Client: The target is a Fusarium protein, or possibly one domain of it, listed as "Chromosome 2, complete genome". Its site consists mostly of loops, with some strand and helix residues.

The target sequence is: MSTLPDHFTITVDGKHVAKPEQKSEEMFQAEAGDEPAVFELKGDRLVSGDFSLGRWIVEDMSSHPKPIMWRKNEEESRDLRPVTVTHSINGPEIRFHDSQGIAIHDGKLFAIMDQNKEESQSVEIRAVEE

The starting binder is this antibody Fv: VH: QVQLVQSGAEVKKPGSSVKVSCKASGGTSDDNLDSWVRQAPGQGLEYLGWIVPEYDYPKYNEKFKGRVTITADKSTSTAYMELSSLRSEDTAVYYCARFESDEDYPGDVGVYWGQGTMVTVSS VL: DVVMTQSPLSLPVTLGQPASISCRSSQSVDDFFGGGGLYWFQQRPGQSPRRLIYKYEPPRSGVPDRFSGSGSGTDFTLKISRVEAEDVGVYYCMQFLNTKFTFGQGTKLEIK

Predicted starting complex, target first:
Amino acid sequence: MSTLPDHFTITVDGKHVAKPEQKSEEMFQAEAGDEPAVFELKGDRLVSGDFSLGRWIVEDMSSHPKPIMWRKNEEESRDLRPVTVTHSINGPEIRFHDSQGIAIHDGKLFAIMDQNKEESQSVEIRAVEE
Amino acid sequence: QVQLVQSGAEVKKPGSSVKVSCKASGGTSDDNLDSWVRQAPGQGLEYLGWIVPEYDYPKYNEKFKGRVTITADKSTSTAYMELSSLRSEDTAVYYCARFESDEDYPGDVGVYWGQGTMVTVSS
Amino acid sequence: DVVMTQSPLSLPVTLGQPASISCRSSQSVDDFFGGGGLYWFQQRPGQSPRRLIYKYEPPRSGVPDRFSGSGSGTDFTLKISRVEAEDVGVYYCMQFLNTKFTFGQGTKLEIK
Repeated sequence: MSTLPDHFTITVDGKHVAKPEQKSEEMFQAEAGDEPAVFELKGDRLVSGDFSLGRWIVEDMSSHPKPIMWRKNEEESRDLRPVTVTHSINGPEIRFHDSQGIAIHDGKLFAIMDQNKEESQSVEIRAVEE
Repeated sequence: QVQLVQSGAEVKKPGSSVKVSCKASGGTSDDNLDSWVRQAPGQGLEYLGWIVPEYDYPKYNEKFKGRVTITADKSTSTAYMELSSLRSEDTAVYYCARFESDEDYPGDVGVYWGQGTMVTVSS
Repeated sequence: DVVMTQSPLSLPVTLGQPASISCRSSQSVDDFFGGGGLYWFQQRPGQSPRRLIYKYEPPRSGVPDRFSGSGSGTDFTLKISRVEAEDVGVYYCMQFLNTKFTFGQGTKLEIK
């Protein structure tokens, strides 16, 4: 497929990116799980329900893997890095700022940077019928 | 290489405020974090807070929340730290430190320190 | 909150001999997937701190090859293979974890 579907799920290493759990925190790390989150891309924000998925602007400055976070949607929230889509022979690829892949480690999602490309896992985007 | 130059030493009375500047030059990264750390005489290092200038997003050590304000001016590459309601215990050397991405050393983090600003609080 | 504990706090060393400084974190830090990092800083007398090592990365330009870092999880070590007179000063470990910078107490290195 040459473009992202309007609504889709994401699997990483055959596991769904799970719906965010009900939490009191406004930001927490995304996890793999059995109940898939349904996403849509709104501008440079990857949205699922009341949350956006992305890299928080506050990270260490190394090129090591970065936590992928849920952020509760608020008025013009600006503390997530932009999400973009690139296109390849294998279809659309979601990038968390300048990430080059995605991996699950201990059940948690990480953005993989260029220097760590070998840590990337297979990513599948599946359309959701409305 | 990044160089950080801080404003000069200050002598202040209790209850007043101080604002220290930290001007950066020579950096190549758009993605950086500017932090503030102090060192009382004969003591170790203690952080005050930091800012991500690109997003104008500060965070403060809770010990100093309410008294510290950190800002940045991207057009002049200058960060500022203001500490209000000064006490004698605030007598210290105040340092800025910049953490930034490094295109030449991708697995590493560039860390650069200013020369320090002595703030003396006395009646 | 994370606590960083350095050992020893005072380290007299004979010129030309090795030195080793330990840093222990109260929380485990994944050195690859954890999103935090351990830093080593050197502060010579009368000077501002300078970065020596981030995690286990090689020393950067201007940092002698005699400095090396190792460790993971909760236990980290800074080593100086042969101490020189210019190495006198205080050494700090630091972590950026949970949006906070946490420093160890410092280790004062002196030449005996």

How do they meet?

Consultant: Every structure and binding effect here is computed rather than measured. Numbering runs sequentially along each chain, without an antibody scheme, and residues with no chain label are the target's.

Heavy-chain W50, Y55 and Y57, in CDR-H2, gather around the target's hydrophobic I57 and V58. Heavy-chain D31 forms a salt bridge with R81, and the backbone of heavy-chain P106 hydrogen-bonds to S63. In CDR-L1, light-chain F32 and F33 lie against the target's P65.

Client: Is predicted binding up, down or flat with heavy-chain S101Y+V109I and light-chain D30E+G35P?

Consultant: Flat. In CDR-H3, the tyrosine spreads along V58 through M61, where serine only grazes M61, but the isoleucine loses valine's hold on M61 and S62. In CDR-L1, the proline meets W56 and V58, while the glutamate stays off the target. The binder adopts a different pose with no net benefit, so the changes are dropped.

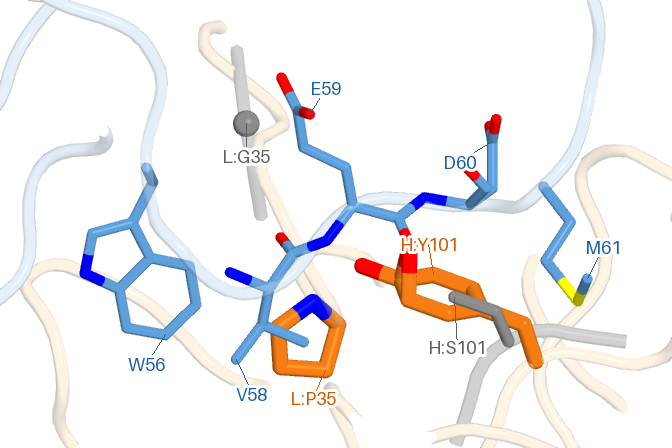
Heavy-chain S101Y and light-chain G35P are shown with target W56 and V58 through M61, with old side chains gray, new ones orange and target residues blue. Here and below, any dashes link polar atoms that lie close in one sampled model; only those that persist from model to model count as bonds in the text.

Client: Is light-chain F96R expected to favor binding or disfavor it?

Consultant: Neither, it seems. This CDR-L3 position trades packing against V58 for a hydrogen bond to the backbone of E59. Elsewhere, heavy-chain Y57 gains a hydrogen bond to D79, and light-chain K55 loses one to H64. These exchanges may cancel, and the starting design stays.

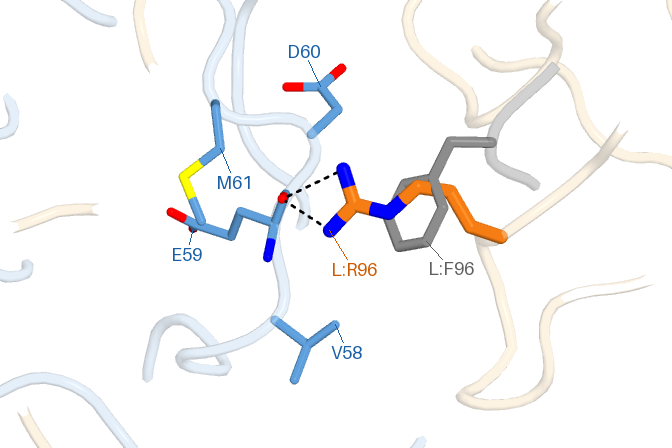
Light-chain F96R is shown with target V58 through M61.

Client: Is the light-chain Y54N candidate predicted to bind less or more avidly than the best design so far?

Consultant: About equally avidly. This framework tyrosine hydrogen-bonds to D60 and rests on S62, which the shorter asparagine hardly reaches. The pose shifts, and the backbone of light-chain G36 bonds to D60, perhaps compensating. The tyrosine is retained.

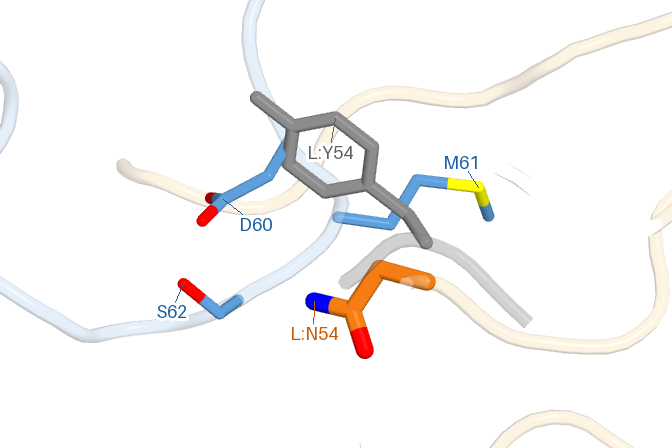
Light-chain Y54N appears with target D60, M61 and S62.

Client: Tell me whether heavy-chain D31W+P106T with light-chain E57N gains or loses modelled affinity.

Consultant: It loses a great deal and is set aside. The changes remove the aspartate paired with R81, the proline bonded to S63 and a glutamate that skims H64. No reliable pose emerges, so the new contacts are unknown. Losing the charge pair or proline's stiffening of the loop could each matter.

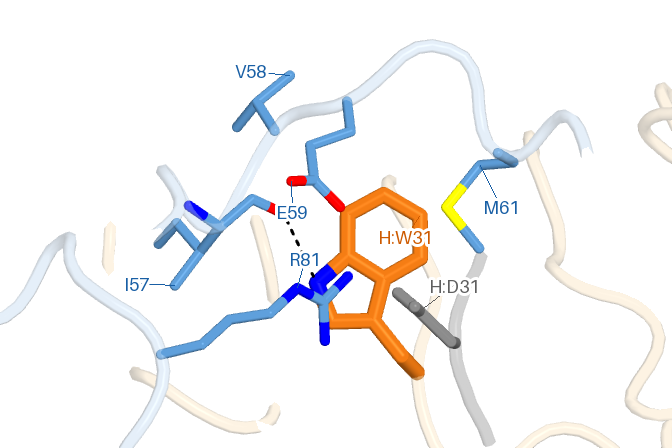
Heavy-chain D31W is shown with target I57, V58, E59, M61 and R81.

Client: Does light-chain F32S make the binder stickier to the target?

Consultant: Yes, it is predicted to be stickier and becomes the best design so far. The phenylalanine lies against H64, P65 and E119, whereas serine has no lasting contact, so direct contacts do not explain the gain. The backbone of light-chain G36 now bonds to D60, although light-chain K55 releases H64. Removing the ring may let CDR-L1 settle more comfortably.

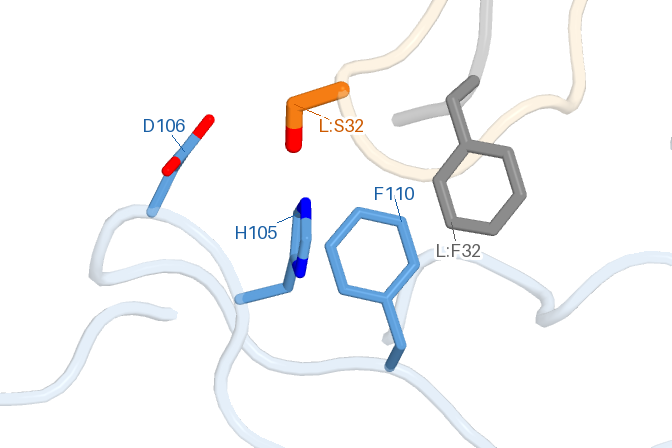
Light-chain F32S appears with target H105, D106 and F110.

Client: With that serine in place, is computed binding up, down or flat for light-chain N98Y?

Consultant: Flat. The CDR-L3 asparagine only brushes W56, and tyrosine reaches P67. Aromatic rings often sit well against proline, but this contact brings no clear advantage, and the change is not kept.

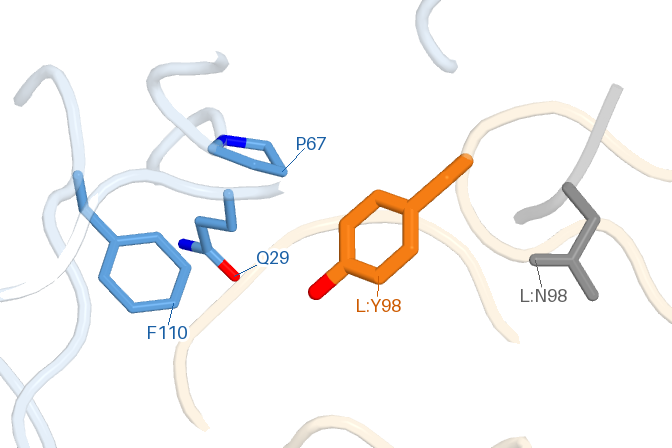
Light-chain N98Y is shown with target Q29, P67 and F110.

Client: Does heavy-chain V109I with light-chain D31F+F96N favor binding or disfavor it?

Consultant: Disfavors it in the predictions, so none is kept. The isoleucine adds contact with D60, and the new CDR-L1 phenylalanine extends beyond F110 to Q29 and P67. However, the asparagine gives up the old ring's packing on E59, and heavy-chain P106 loses its hydrogen bonds to S63. The added packing apparently cannot repay those losses.

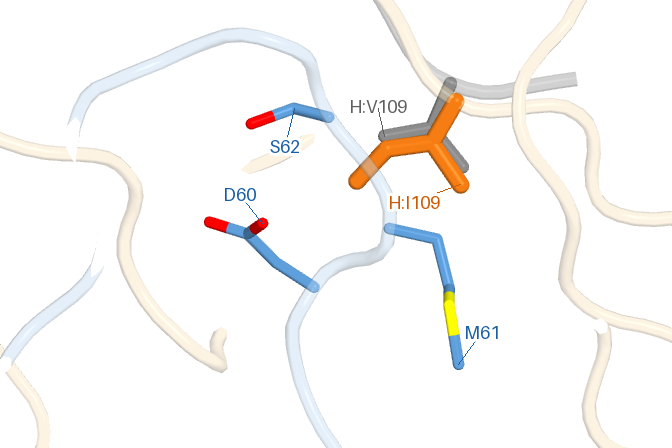
Heavy-chain V109I appears with target D60, M61 and S62.

Client: Does heavy-chain Y57K with light-chain F33P+G34F+E57S bind less or more avidly than the best design so far?

Consultant: Less avidly, as modelled, and it is dropped. The lysine keeps tyrosine's contact with I57, forms a salt bridge with D79 and bonds to the backbone of S77. Light-chain F33 covers P65, H105, F110 and E119, all of which proline abandons. The new phenylalanine next door takes over much of that patch, possibly cushioning the loss. The serine gives up only a faint touch on H64.

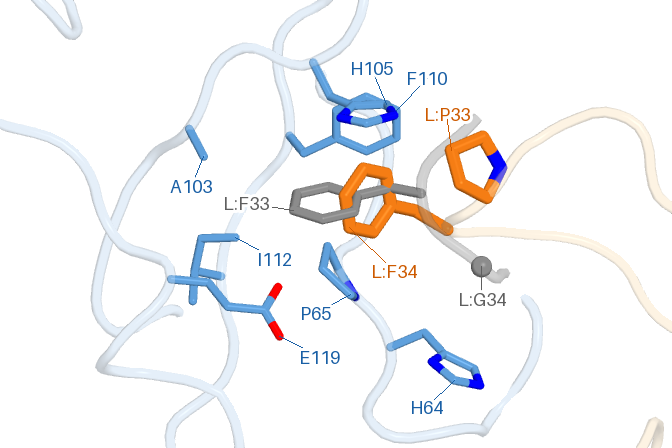
Light-chain F33P+G34F is shown with target residues including P65, H105, F110 and E119.

Client: Tell me whether heavy-chain P106S+G107Y with light-chain F33P gains or loses affinity.

Consultant: It loses predicted affinity heavily and is discarded. In CDR-H3, serine preserves only part of proline's bonding to S63, and tyrosine replaces glycine's backbone bonds to S63 and H64 with packing on H64. The light-chain proline meets W56 instead of the patch around F110, and the pose shifts. Disturbing both loops probably contributes, but their shares cannot be separated.

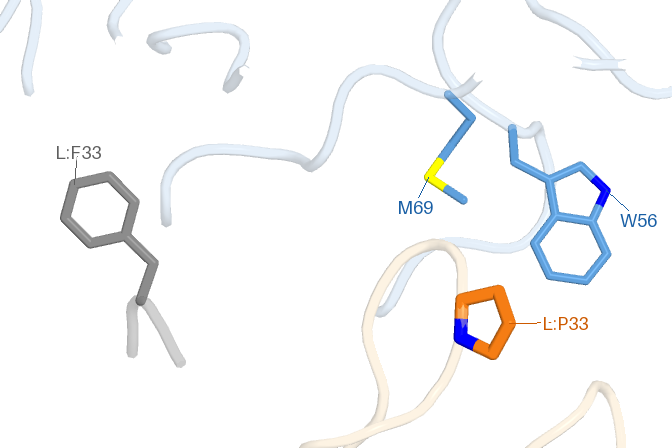
Light-chain F33P appears with target W56 and M69.

Client: Does heavy-chain P106Q with light-chain S32R+F33Q make the binder stickier?

Consultant: No, it is expected to be far less sticky, and nothing carries forward. The arginine replaces a serine with no lasting contact, while the glutamines replace the proline at S63 and the ring at F110. The pose is too uncertain to describe, though flexible, polar glutamine seems a poor substitute for either.

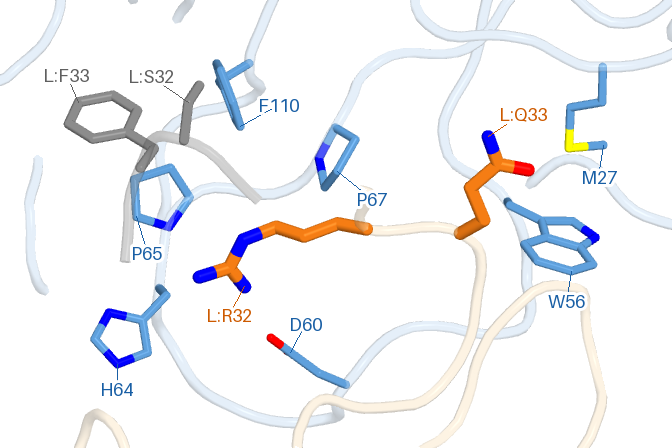
Light-chain S32R+F33Q is overlaid on the earlier pose, with target residues including H64, P65, P67 and F110.

Client: Up, down or flat: how does heavy-chain D56P+F99L with light-chain F33V+G34T affect predicted binding?

Consultant: Sharply down, so it is set aside. Again there is no trustworthy pose. Of the replaced residues, only light-chain F33 has substantial target contact, and valine may be too short to cover its patch. The other changes could also distort their loops.

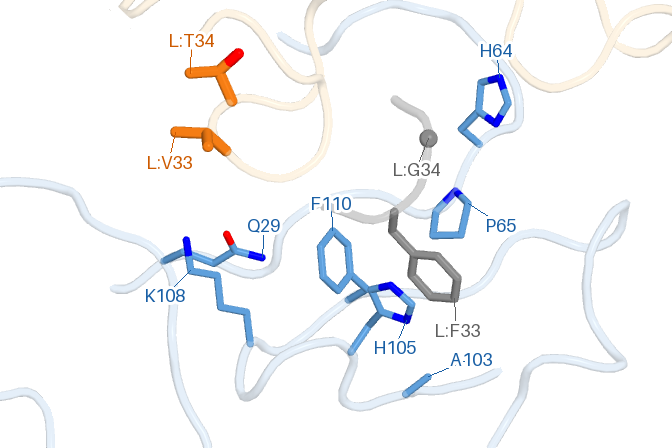
Light-chain F33V+G34T is overlaid on the earlier pose, with target residues including H64, P65, H105 and F110.

Client: Does heavy-chain N32Y+S101K with light-chain F96Q favor or disfavor computed binding?

Consultant: Favors it, and all three enter the best design so far. The glutamine turns packing on E59 into a hydrogen bond to its backbone. The tyrosine, like the asparagine before it, merely grazes M61. The lysine loses serine's bond to the backbone of M61 but approaches D98, where its positive charge may help. No single change earns the credit, especially since light-chain F96R also bonds to E59 without a gain.

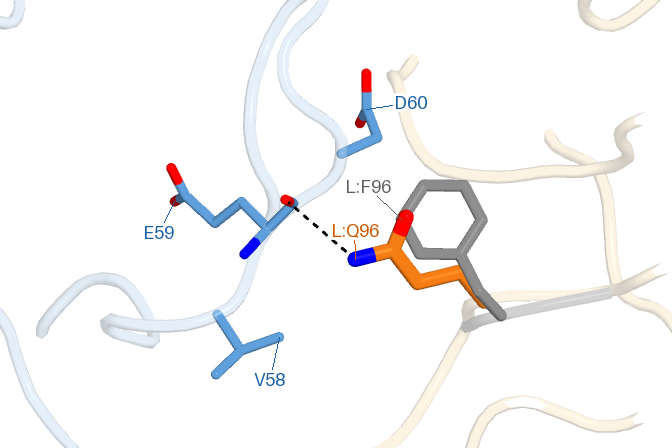
Light-chain F96Q is shown with target V58, E59 and D60.

Client: Against that design, does heavy-chain V52I+Y57K with light-chain V29L+F33P bind less or more avidly?

Consultant: Far less avidly, by prediction, and it is dropped. The isoleucine firms up contact with I57, the lysine again engages S77 and D79, and the leucine stays off the target. The proline leaves phenylalanine's patch, now including I112, for W56. Light-chain G35 also loses its backbone bond to P65, and light-chain Y54 its bond to S62, suggesting trouble on the light-chain side.

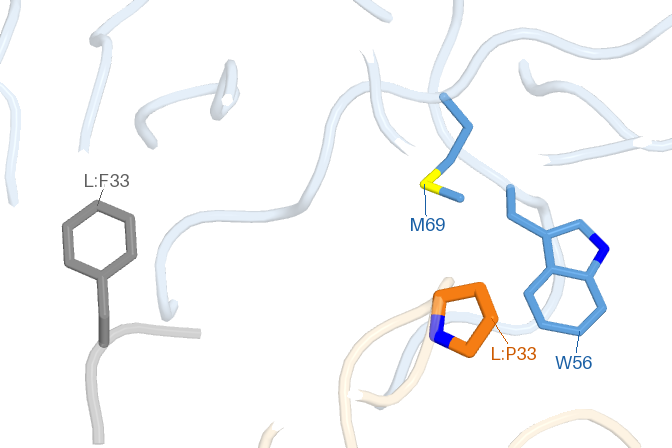
Light-chain F33P is drawn with target W56 and M69.

Client: Tell me whether heavy-chain Y57K+E100Q with light-chain F33P+G35N gains or loses affinity.

Consultant: Its modelled affinity falls steeply, so none is kept. The lysine makes the same contacts, and the glutamine, like glutamate, only skims M61. The proline scarcely reaches P65 and F110, and the asparagine lacks glycine's backbone bond to P65. A loosened CDR-L1 is the likely cause.

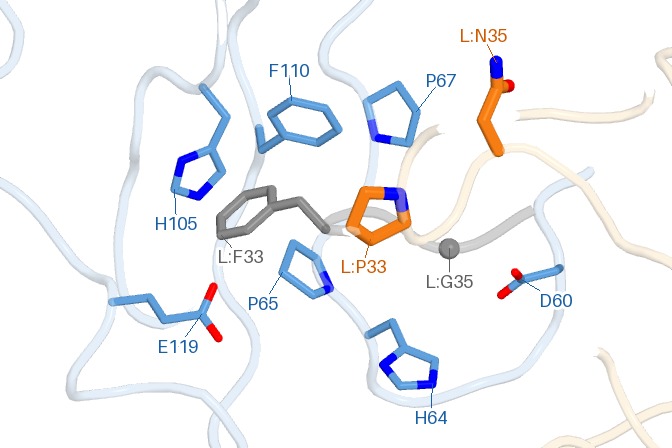
Light-chain F33P+G35N appears with target residues including P65, P67, H105 and F110.

Client: Does heavy-chain Y57K with light-chain G36N+N98Y+T99D make the binder stickier?

Consultant: Yes, stickier in the predictions, making it the best design so far. The lysine keeps I57, bonds to the backbone of S77 and offers D79 the opposite charge that tyrosine lacks. In CDR-L3, tyrosine lies on P67 and M69 instead of asparagine's partner W56, while aspartate settles against W56 and V58, where threonine makes little contact. Light-chain N36 loses glycine's backbone bond to D60. The gain belongs to the combination, since the tyrosine alone is flat in an earlier design and the others are not isolated.

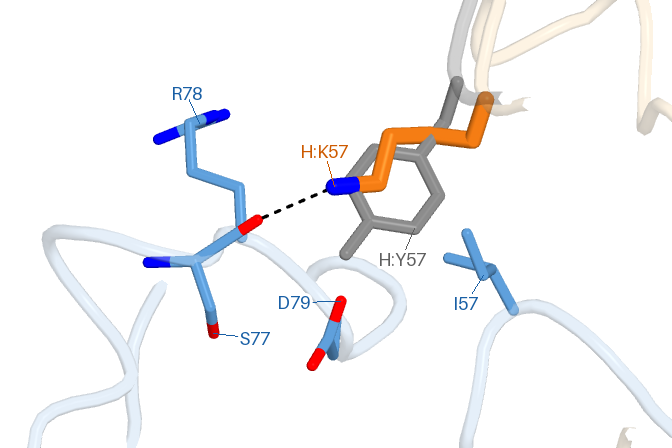
Heavy-chain Y57K is shown with target I57, S77, R78 and D79.

Client: Is expected binding up, down or flat with light-chain G34V?

Consultant: Flat. Glycine lightly brushes H64, P65 and F110, and valine rests against F110. That hydrophobic contact brings no clear benefit, so glycine stays.

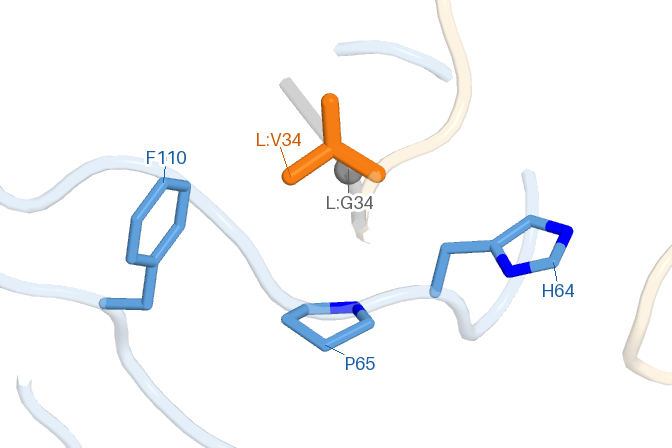
Light-chain G34V appears with target H64, P65 and F110.

Client: Which design is best overall?

Consultant: The one carrying heavy-chain N32Y+Y57K+S101K and light-chain F32S+G36N+F96Q+N98Y+T99D. It is predicted to bind far better than the start, with moderate confidence in its interface.

Its sequence is: VH: QVQLVQSGAEVKKPGSSVKVSCKASGGTSDDYLDSWVRQAPGQGLEYLGWIVPEYDKPKYNEKFKGRVTITADKSTSTAYMELSSLRSEDTAVYYCARFEKDEDYPGDVGVYWGQGTMVTVSS VL: DVVMTQSPLSLPVTLGQPASISCRSSQSVDDSFGGNGLYWFQQRPGQSPRRLIYKYEPPRSGVPDRFSGSGSGTDFTLKISRVEAEDVGVYYCMQQLYDKFTFGQGTKLEIK

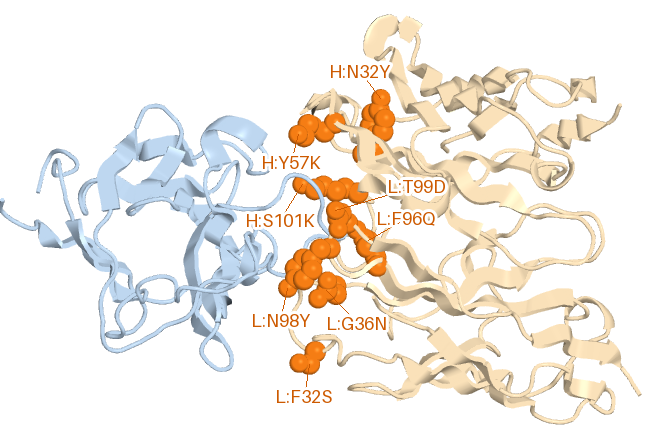
The whole final complex shows the target in pale blue and the binder in pale orange, with side chains that differ from the start as orange spheres.

Client: What does this target want from a binder?

Consultant: The predictions favor an aromatic ring at light-chain position 33, covering P65, H105, F110, I112 and E119. They also favor keeping heavy-chain P106 and G107, whose backbones bond to the target's S63 and H64. Hydrophobic heavy-chain L33, W50 and Y55 cover the target's I57 and V58, while heavy-chain V109 meets M61.

Around these, the favored design matches charges: heavy-chain D31 with R81, heavy-chain K57 with D79, and heavy-chain K101, now in a salt bridge, with D98. Its CDR-L3 offers a hydrogen-bond donor to the backbone of E59 and a ring to P67 and M69.

Extra bulk is no reliable gain, and small serine outperforms phenylalanine at light-chain position 32. Above all, the predictions argue against replacing light-chain F33 or heavy-chain P106: although neither is changed alone, every candidate lacking either fares worse.